The target is a Methanospirillum protein annotated as part of a plasmid stabilization system, and the sequence used here may be a single domain of it. The binder is a 113-residue nanobody. Every structure here is a model, so read each effect on binding as a prediction rather than a measurement.

Target sequence: MYTLHYSNHAKRALKNLDHQVGKRIYQILESIKENPRAHIEEMKRPKGAEILYKYRIGEYRVIMSLYDNELVVLVIDIGPRRIIYKKYGGKG

Starting nanobody: QVQLQESGGGLVQAGGSLRLSCAASGNTFSDSSMGWYRQAPGKEREFVAAIYDSGLTRYADSVKGRFTISRDNAKNTVYLQMNSLKPEDTAVYYCASDFGKYWGQGTQVTVSS

Backbone model:
């Protein structure tokens, strides 16, 4: 039902991972698009920032936006937990 | 660090057009997200439009077909072409980047009857 759309940044991040890790993450993302809200968590963000979601895969985090009206999951970034929290996180 | 500067706001009659510009300076890892939001007096800030590095664009239902977001990567500038303006479009329009991490100061758009 939802379509996955990868940002250019997310595509590069996925290609830069070890091949087996990247393949596993890709397969998991394809599986969650059937019901993405059942699997993802809202991420704490700076005040006023757009709502983003995270999905945990081992030490990696996948950052996404959901657009229910368009039925789109936008994969924004994929990376180690610490780097992802530095980029997108914040106490809200 | 990112700095955003909006321009192009003003007073316009209903049915008219305006083009807003947002110049971004500085480096962000997430040049992938530029967007416009607006806030009318007494209302919450609302989403208007966004453009992503993949070419995907999104619009609020209230502006679809009337507003067009575009991007000039060479100038690091995002535009909002606003056509068929209505008094309900009156608001301060804000440019945002990095999914709302960085914000401009806003530009006033006033649409008169």
């Amino acid at each position: 039902m939802y379509t996955l759309h990868y940002s250019n940044h997310a595509k590069r991040a996925l290609k830069n991972l070890d091949h087996q890790v990247g393949k596993r993450i890709y397969q998991i993302l394809e599986s969650i698009k059937e019901n993405p809200r059942a699997h993802i968590e809202e991420m704490k963000r700076p005040k006023g920032a757009e709502i983003l979601y995270k999905y945990r895969i081992g030490e990696y985090r996948v950052i996404m936006s959901l657009y229910d009206n368009e039925l789109v999951v936008l994969v924004i970034d994929i990376g180690p937990r610490r780097i992802i929290y530095k980029k997108y996180g914040g106490k809200g | 660090q990112v700095q955003l500067q909006e321009s192009g706001g003003g007073l316009v009659q209903a049915g008219g057009s305006l083009r807003l510009s947002c110049a971004a300076s500085g480096n962000t890892f997430s040049d992938s997200s530029m967007g416009w939001y607006r806030q009318a007096p007494g209302k919450e800030r609302e989403f208007v439009a966004a453009i992503y590095d993949s070419g995907l664009t999104r619009y609020a239902d209230s502006v679809k077909g009337r507003f067009t977001i575009s991007r000039d990567n060479a100038k690091n500038t995002v535009y909002l072409q606003m056509n068929s303006l209505k008094p309900e479009d009156t608001a301060v329009y804000y440019c945002a980047s990095d999914f709302g991490k960085y914000w401009g100061q806003g530009t006033q758009v006033t649409v008169s009857s």

Numbering is sequential along each chain, with no antibody scheme. The target's site spans strands bearing His5, Tyr67, Leu74 and Ile76, a loop from Arg45 to Leu52, and helical residues including Asn8, His9, Lys87 and Tyr88.

The starting nanobody reaches it mainly through CDR2, where Tyr52 lies against target Tyr67 and Leu74 and Asp53 hydrogen bonds to target Asn8 and His9. In CDR3, Phe99 covers target Leu52, Leu74 and Ile76. Each variant is compared with the parent, the best design so far, which changes only when a variant outranks it.

Y52W+G100Q gives a large predicted loss. Tryptophan enlarges the CDR2 ring and removes the hydroxyl available to bond with target Tyr67, while glutamine adds a side chain where CDR3 skims target Gly48 to Glu50. Either could crowd the interface, but the model cannot place this variant reliably.

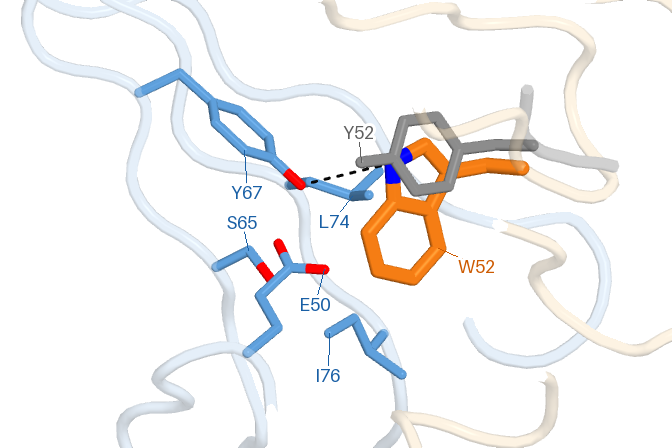
Y52W near target Glu50, Tyr67, Leu74 and Ile76, with the old side chain gray, the new one orange and target residues blue. Only one of the repeated predictions is pictured each time, with dashes for its possible hydrogen bonds; the text counts only contacts that most of the models share.

S32Y+S54N is computed to be favorable. In CDR2, Ser54 only grazed the target, whereas the longer Asn54 hydrogen bonds to the backbone of target Tyr6 and rests against Ser7. Position 32, in CDR1, makes no consistent contact before or after.

Neighbors adjust too: binder Thr57 and Arg58 gain hydrogen bonds to target Tyr67 and Ser65, and binder Tyr52 leaves Tyr67 for target Glu50. Asn54 is the more visible contributor, though its effect is not isolated. Both substitutions enter the parent.

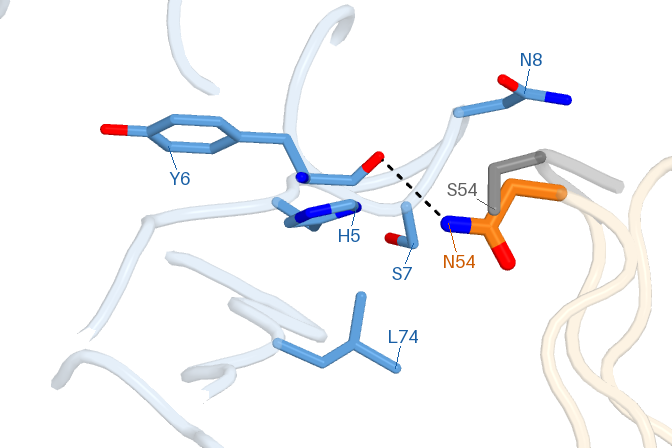
S54N beside target Tyr6, Ser7 and Asn8.

With T57A+F99T, predicted affinity falls. The parent's Phe99 fills a hydrophobic patch of target Leu52, Ile76 and Tyr88. Threonine retains only Leu52 of these, and its new hydrogen bonds to target Arg45 apparently do not compensate. In CDR2, Ala57 loses the backbone bond to target Tyr67.

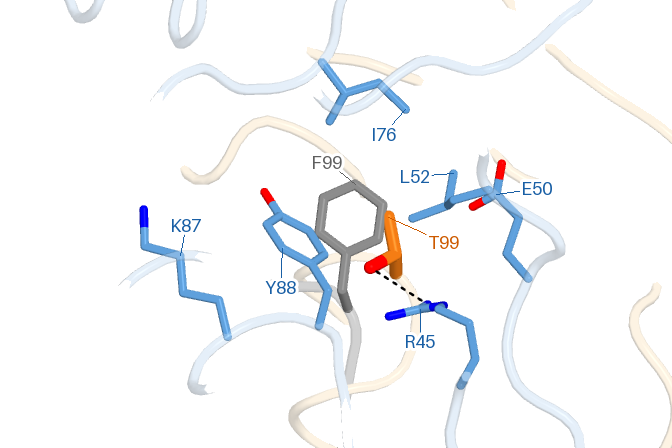
F99T among target Arg45, Leu52, Ile76 and Tyr88.

Y52T+D53S is computed to be strongly unfavorable, with no dependable binding geometry. Threonine is probably too short to bond to target Glu50 and cover Leu74 and Ile76 as Tyr52 does. Serine removes a carboxylate from the start of a target helix, at Asn8 and His9, where exposed backbone NH groups typically welcome one.

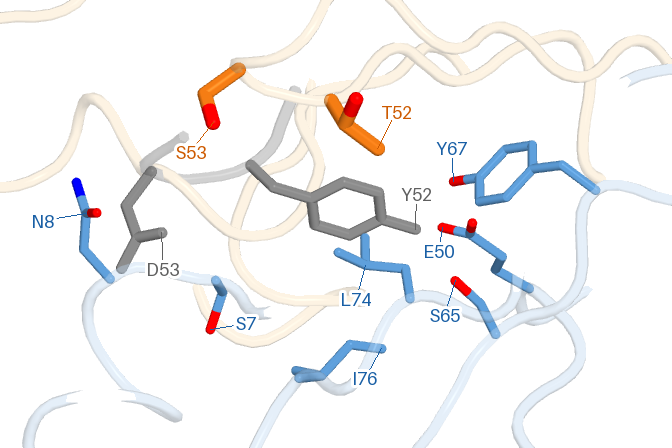
Y52T and D53S with target Asn8, Glu50, Leu74 and Ile76.

Predicted affinity drops sharply for Y52R+L56E. Both replaced CDR2 residues touch target Leu74, so charges now stand where nonpolar surfaces met. Burying them would be costly, although the modeled complex is too uncertain to confirm that explanation.

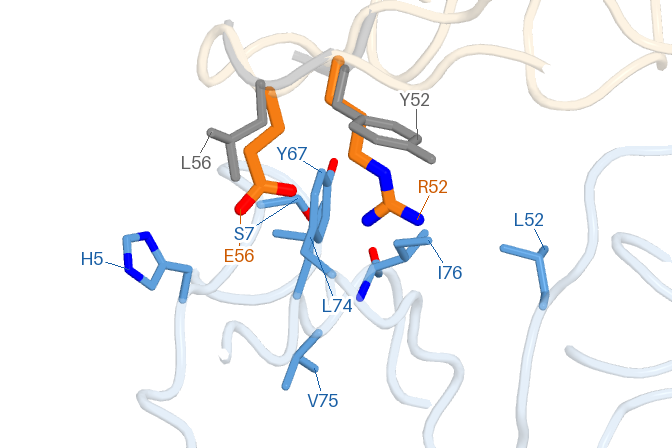
Y52R+L56E laid onto the parent's pose, near target His5, Tyr67, Leu74 and Ile76.

D53L+L56Y also brings a large predicted loss and an unresolved binding mode. A leucine side chain cannot accept hydrogen bonds from the backbone of target Asn8 and His9, and tyrosine may be too bulky for Leu56's place beside target Leu74.

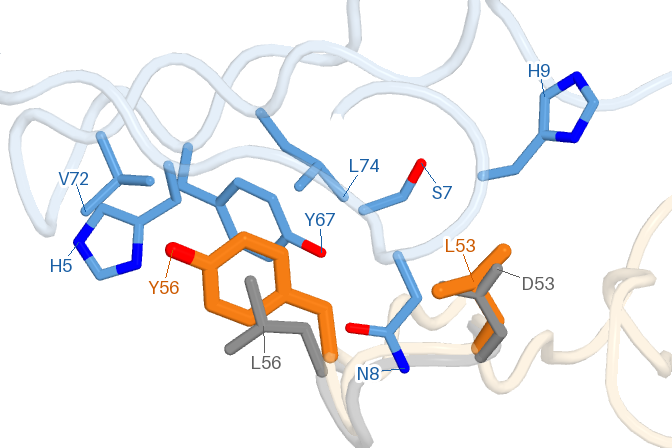
D53L+L56Y superposed on the parent's pose, beside target Asn8, His9 and Leu74.

For N54W+T57L, the computed effect is very unfavorable. Tryptophan replaces the small amide that bonds to target Tyr6, and leucine alters the residue whose backbone meets target Tyr67. Crowding or a changed CDR2 shape is plausible, but no trustworthy pose emerges.

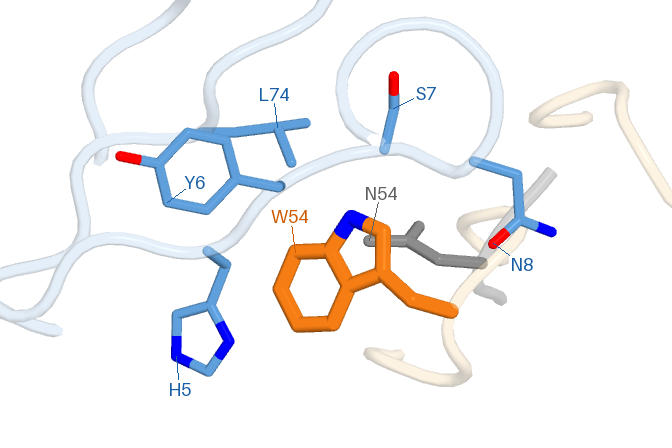
N54W next to target Tyr6, Ser7 and Asn8.

Y52F+R58L produces a predicted loss. Phe52 still touches target Leu74 but lacks the hydroxyl that bonded to target Glu50. In CDR2, Leu58 keeps contact with target Tyr67 while giving up arginine's hydrogen bonds to target Ser65 and the Leu66 backbone. The nanobody shifts, suggesting that these polar groups help hold it in register.

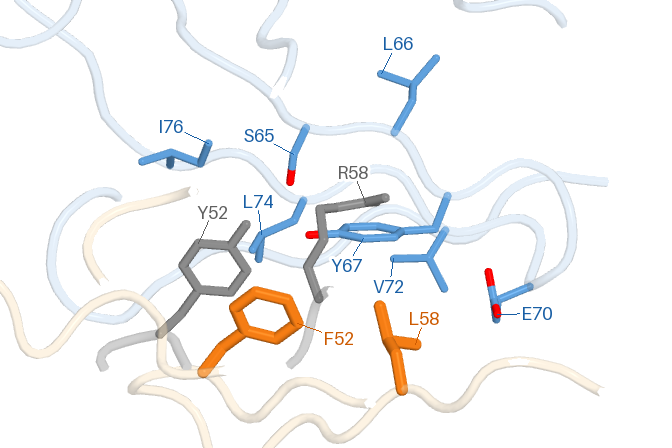
Y52F and R58L with target Ser65, Leu66, Tyr67 and Leu74.

D53E+D98N lowers predicted affinity steeply, although both changes look conservative. Glu53 keeps the charge and a bond to the backbone of target Asn8, but loses the one to His9, perhaps because it is too long. In CDR3, neutral Asn98 cannot maintain Asp98's salt bridge with target Lys87.

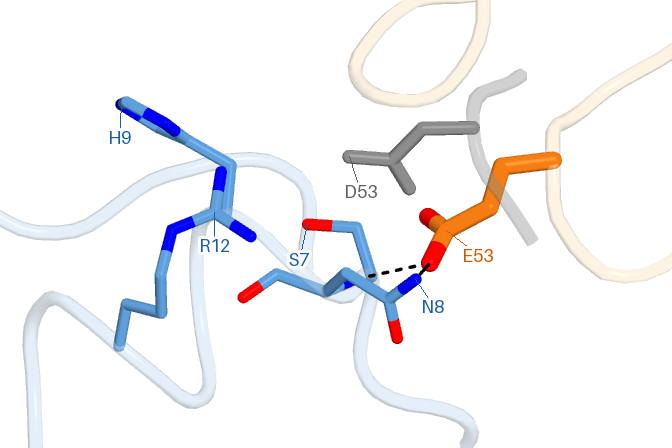
D53E near target Ser7, Asn8, His9 and Arg12.

A large predicted loss follows Y52M+N54Y. Methionine is hydrophobic but offers neither a ring for target Leu74 and Ile76 nor a hydroxyl for Glu50. Tyrosine at 54 puts bulk beside target Tyr6 and Ser7. The placement is too doubtful to show which matters more.

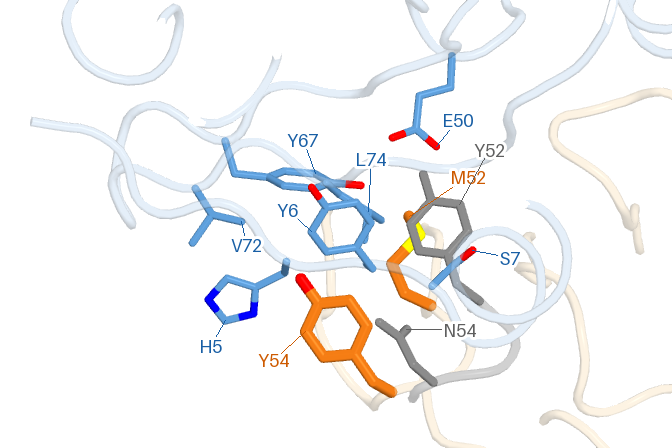
Y52M and N54Y among target Tyr6, Ser7, Glu50 and Leu74.

A50N+K101R gives a large predicted gain. Ala50, at the start of CDR2, scarcely reached target Glu50, whereas asparagine can donate a hydrogen bond to that carboxylate and now bonds to the residue. Binder Tyr52 keeps its own bond to Glu50, though it no longer lies against it, and Asn54 loses its bond to target Tyr6.

Position 101, in CDR3, has no stable target contact as lysine or arginine. Asn50 is therefore the likelier cause, but Arg101 could help indirectly. The parent now carries both, along with Tyr32 and Asn54.

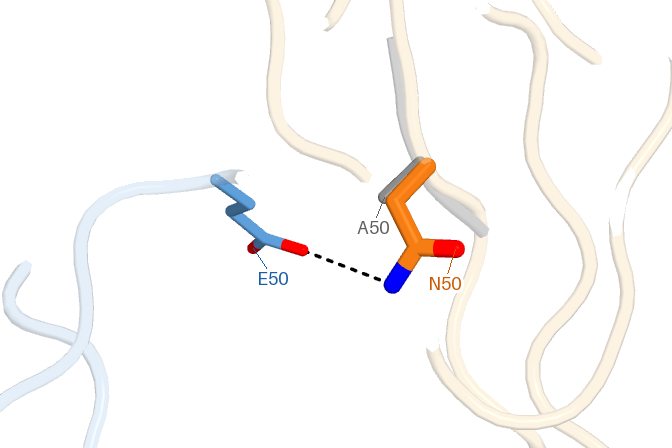
A50N facing target Glu50.

Against this parent, Y52W+D53E is computed to be highly unfavorable. Trp52 still covers target Leu74 and Ile76, but hydrogen bonds to Tyr67 instead of Glu50. Glu53 again misses the backbone of target His9, and binder Asp98 loses its salt bridge. Larger side chains of similar chemistry seem to disturb the fit.

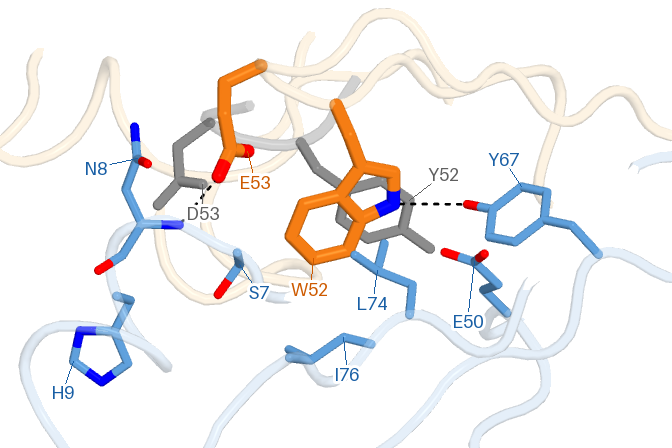
Y52W and D53E with target Asn8, His9, Glu50, Tyr67 and Leu74.

Predicted affinity falls heavily with D53N+R58S, and the model finds no convincing arrangement. Asparagine keeps aspartate's shape but removes the charge near target Asn8 and His9. Serine is unlikely to span Arg58's reach across target Glu50, Ser65, Leu66 and Tyr67.

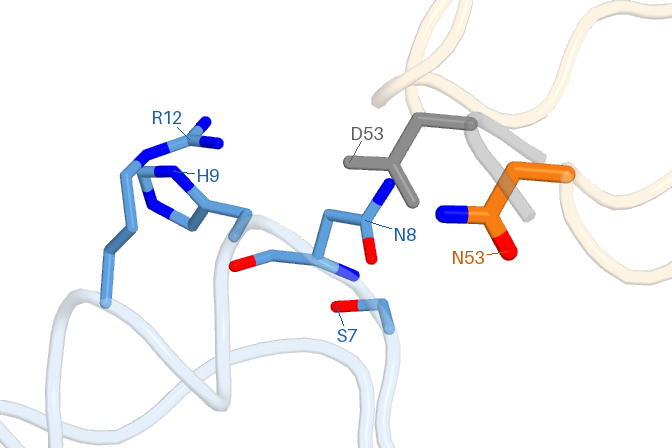
D53N beside target Ser7, Asn8 and His9.

N50A+N54S, which restores two starting residues, incurs a large predicted loss. The bond from position 50 to target Glu50 disappears, and Ser54 only brushes target Ser7. The pose moves, and framework Glu44 and Phe47 lose contacts with the target's Lys47 to Glu50 loop. Tyr32 and Arg101 evidently do not sustain the predicted gains by themselves.

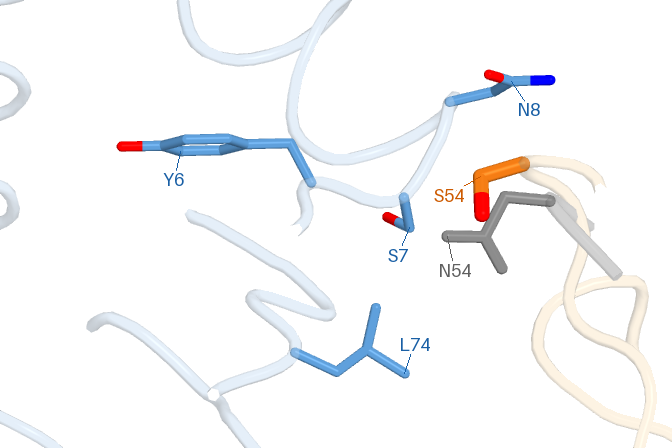
N54S near target Tyr6, Ser7 and Asn8.

N50A+R58L is likewise computed to be strongly unfavorable. Ala50 no longer engages target Glu50, and Leu58 retains only its contact with target Tyr67, without the bonds to Ser65 and Leu66. Framework Tyr37 picks up a hydrogen bond to Glu50, but apparently cannot make up the difference.

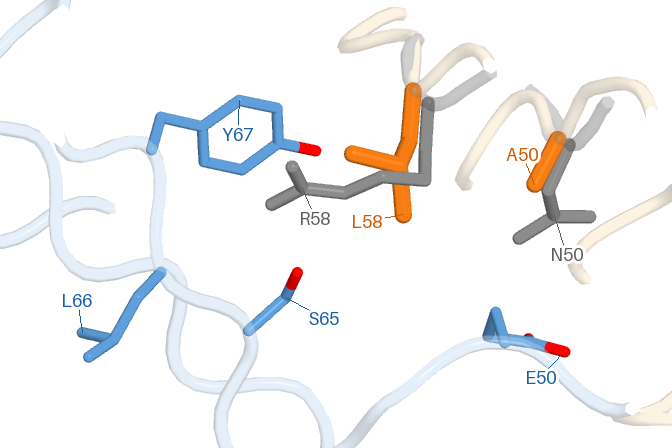
R58L and N50A with target Glu50, Ser65, Leu66 and Tyr67.

Y52F+F99I causes a steep predicted loss despite preserving the hydrophobic contacts. Phe52 still meets target Leu74 and Ile76, and Ile99 still meets target Leu52, Ile76 and Tyr88. Position 52 loses its bond to target Glu50, however, and binder Asp53 and Thr57 lose backbone bonds. The missing hydroxyl, isoleucine's branched shape or both may be responsible.

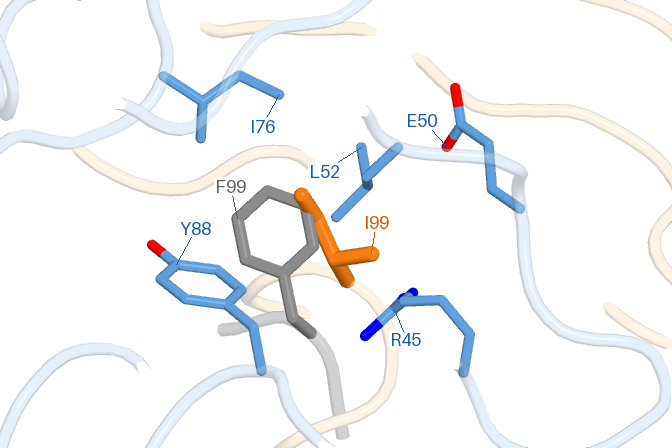
F99I among target Leu52, Ile76 and Tyr88.

With Y52Q+D98G, predicted affinity is much lower. Gln52 bonds to target Tyr67 rather than Glu50 and touches Leu74 but not Ile76, so polarity alone seems a poor replacement for tyrosine. Gly98 abandons the salt bridge to target Lys87 and may loosen CDR3.

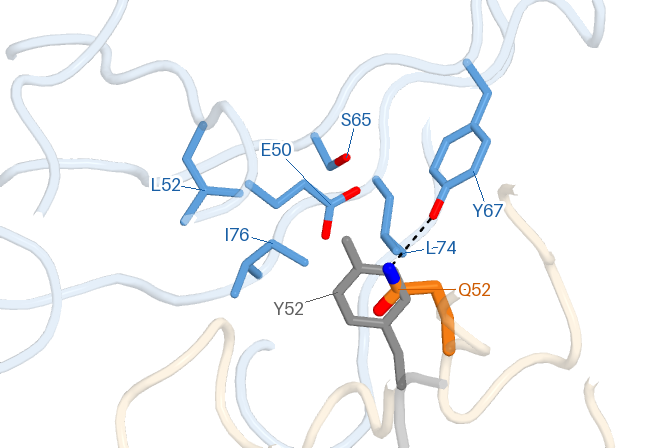
Y52Q near target Glu50, Tyr67, Leu74 and Ile76.

The computed effect of N50L+D98G is a large loss. Leucine is close to asparagine in size and touches target Glu50, but its side chain cannot hydrogen bond. Gly98 again leaves target Lys87 without its partner. With no other notable contact changes, these polar interactions are the likely explanation, though their shares cannot be separated.

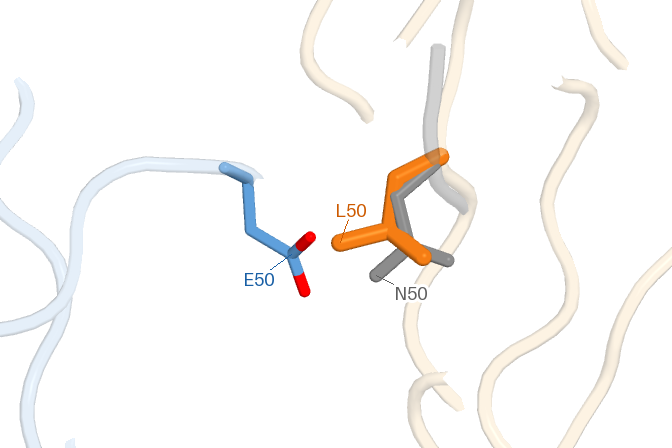
N50L against target Glu50.

N50A+Y52I sends predicted affinity far down. Neither position now bonds to target Glu50, and Ile52 reaches target Leu74 but not Ile76. The nanobody shifts, and framework Glu44 and Phe47 again lose contacts with the target loop, consistent with Glu50 acting as an anchor.

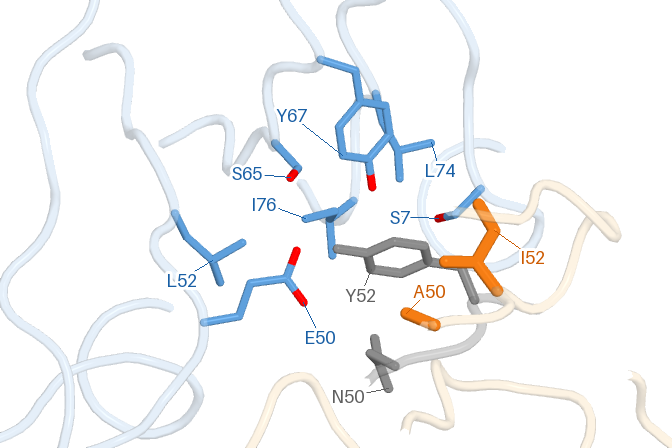
Y52I and N50A with target Glu50, Leu74 and Ile76.

The best design overall carries S32Y+A50N+S54N+K101R. It shows a large predicted gain over the start, and its interface is modeled with confidence.

Final nanobody: QVQLQESGGGLVQAGGSLRLSCAASGNTFSDYSMGWYRQAPGKEREFVANIYDNGLTRYADSVKGRFTISRDNAKNTVYLQMNSLKPEDTAVYYCASDFGRYWGQGTQVTVSS

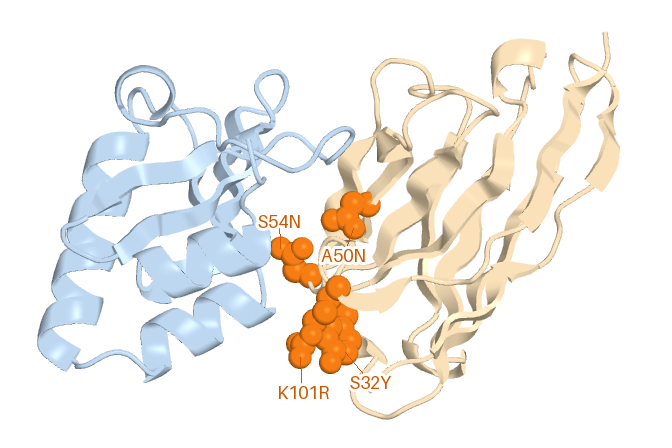
The final complex, with the target pale blue, the nanobody pale orange and side chains that differ from the start as orange spheres.

Because substitutions came in pairs, individual preferences remain inferences. For this target, the predictions favor hydrogen bond donors around its Glu50: asparagine at binder position 50 and tyrosine at 52, whose ring also covers target Leu74 and Ile76. They favor the short, charged Asp53 at the helix start formed by target Asn8 and His9, a modest polar residue such as Asn54 beside target Ser7, and Leu56 against target Leu74. Binder Thr57 supplies a backbone bond to target Tyr67, while the long Arg58 reaches target Ser65 and Leu66.

In CDR3, the models prefer acidic Asp98 opposite target Lys87 and aromatic Phe99 over target Leu52, Ile76 and Tyr88. Framework Glu44 and Phe47 hold the target's Lys47 to Glu50 loop, while Tyr32 and Arg101 have no clear interface role. The predictions argue against placing charge beside target Leu74, adding bulk at binder positions 52 to 56, or trading hydrogen bonds and salt bridges for nonpolar contact, even when the substitution looks conservative.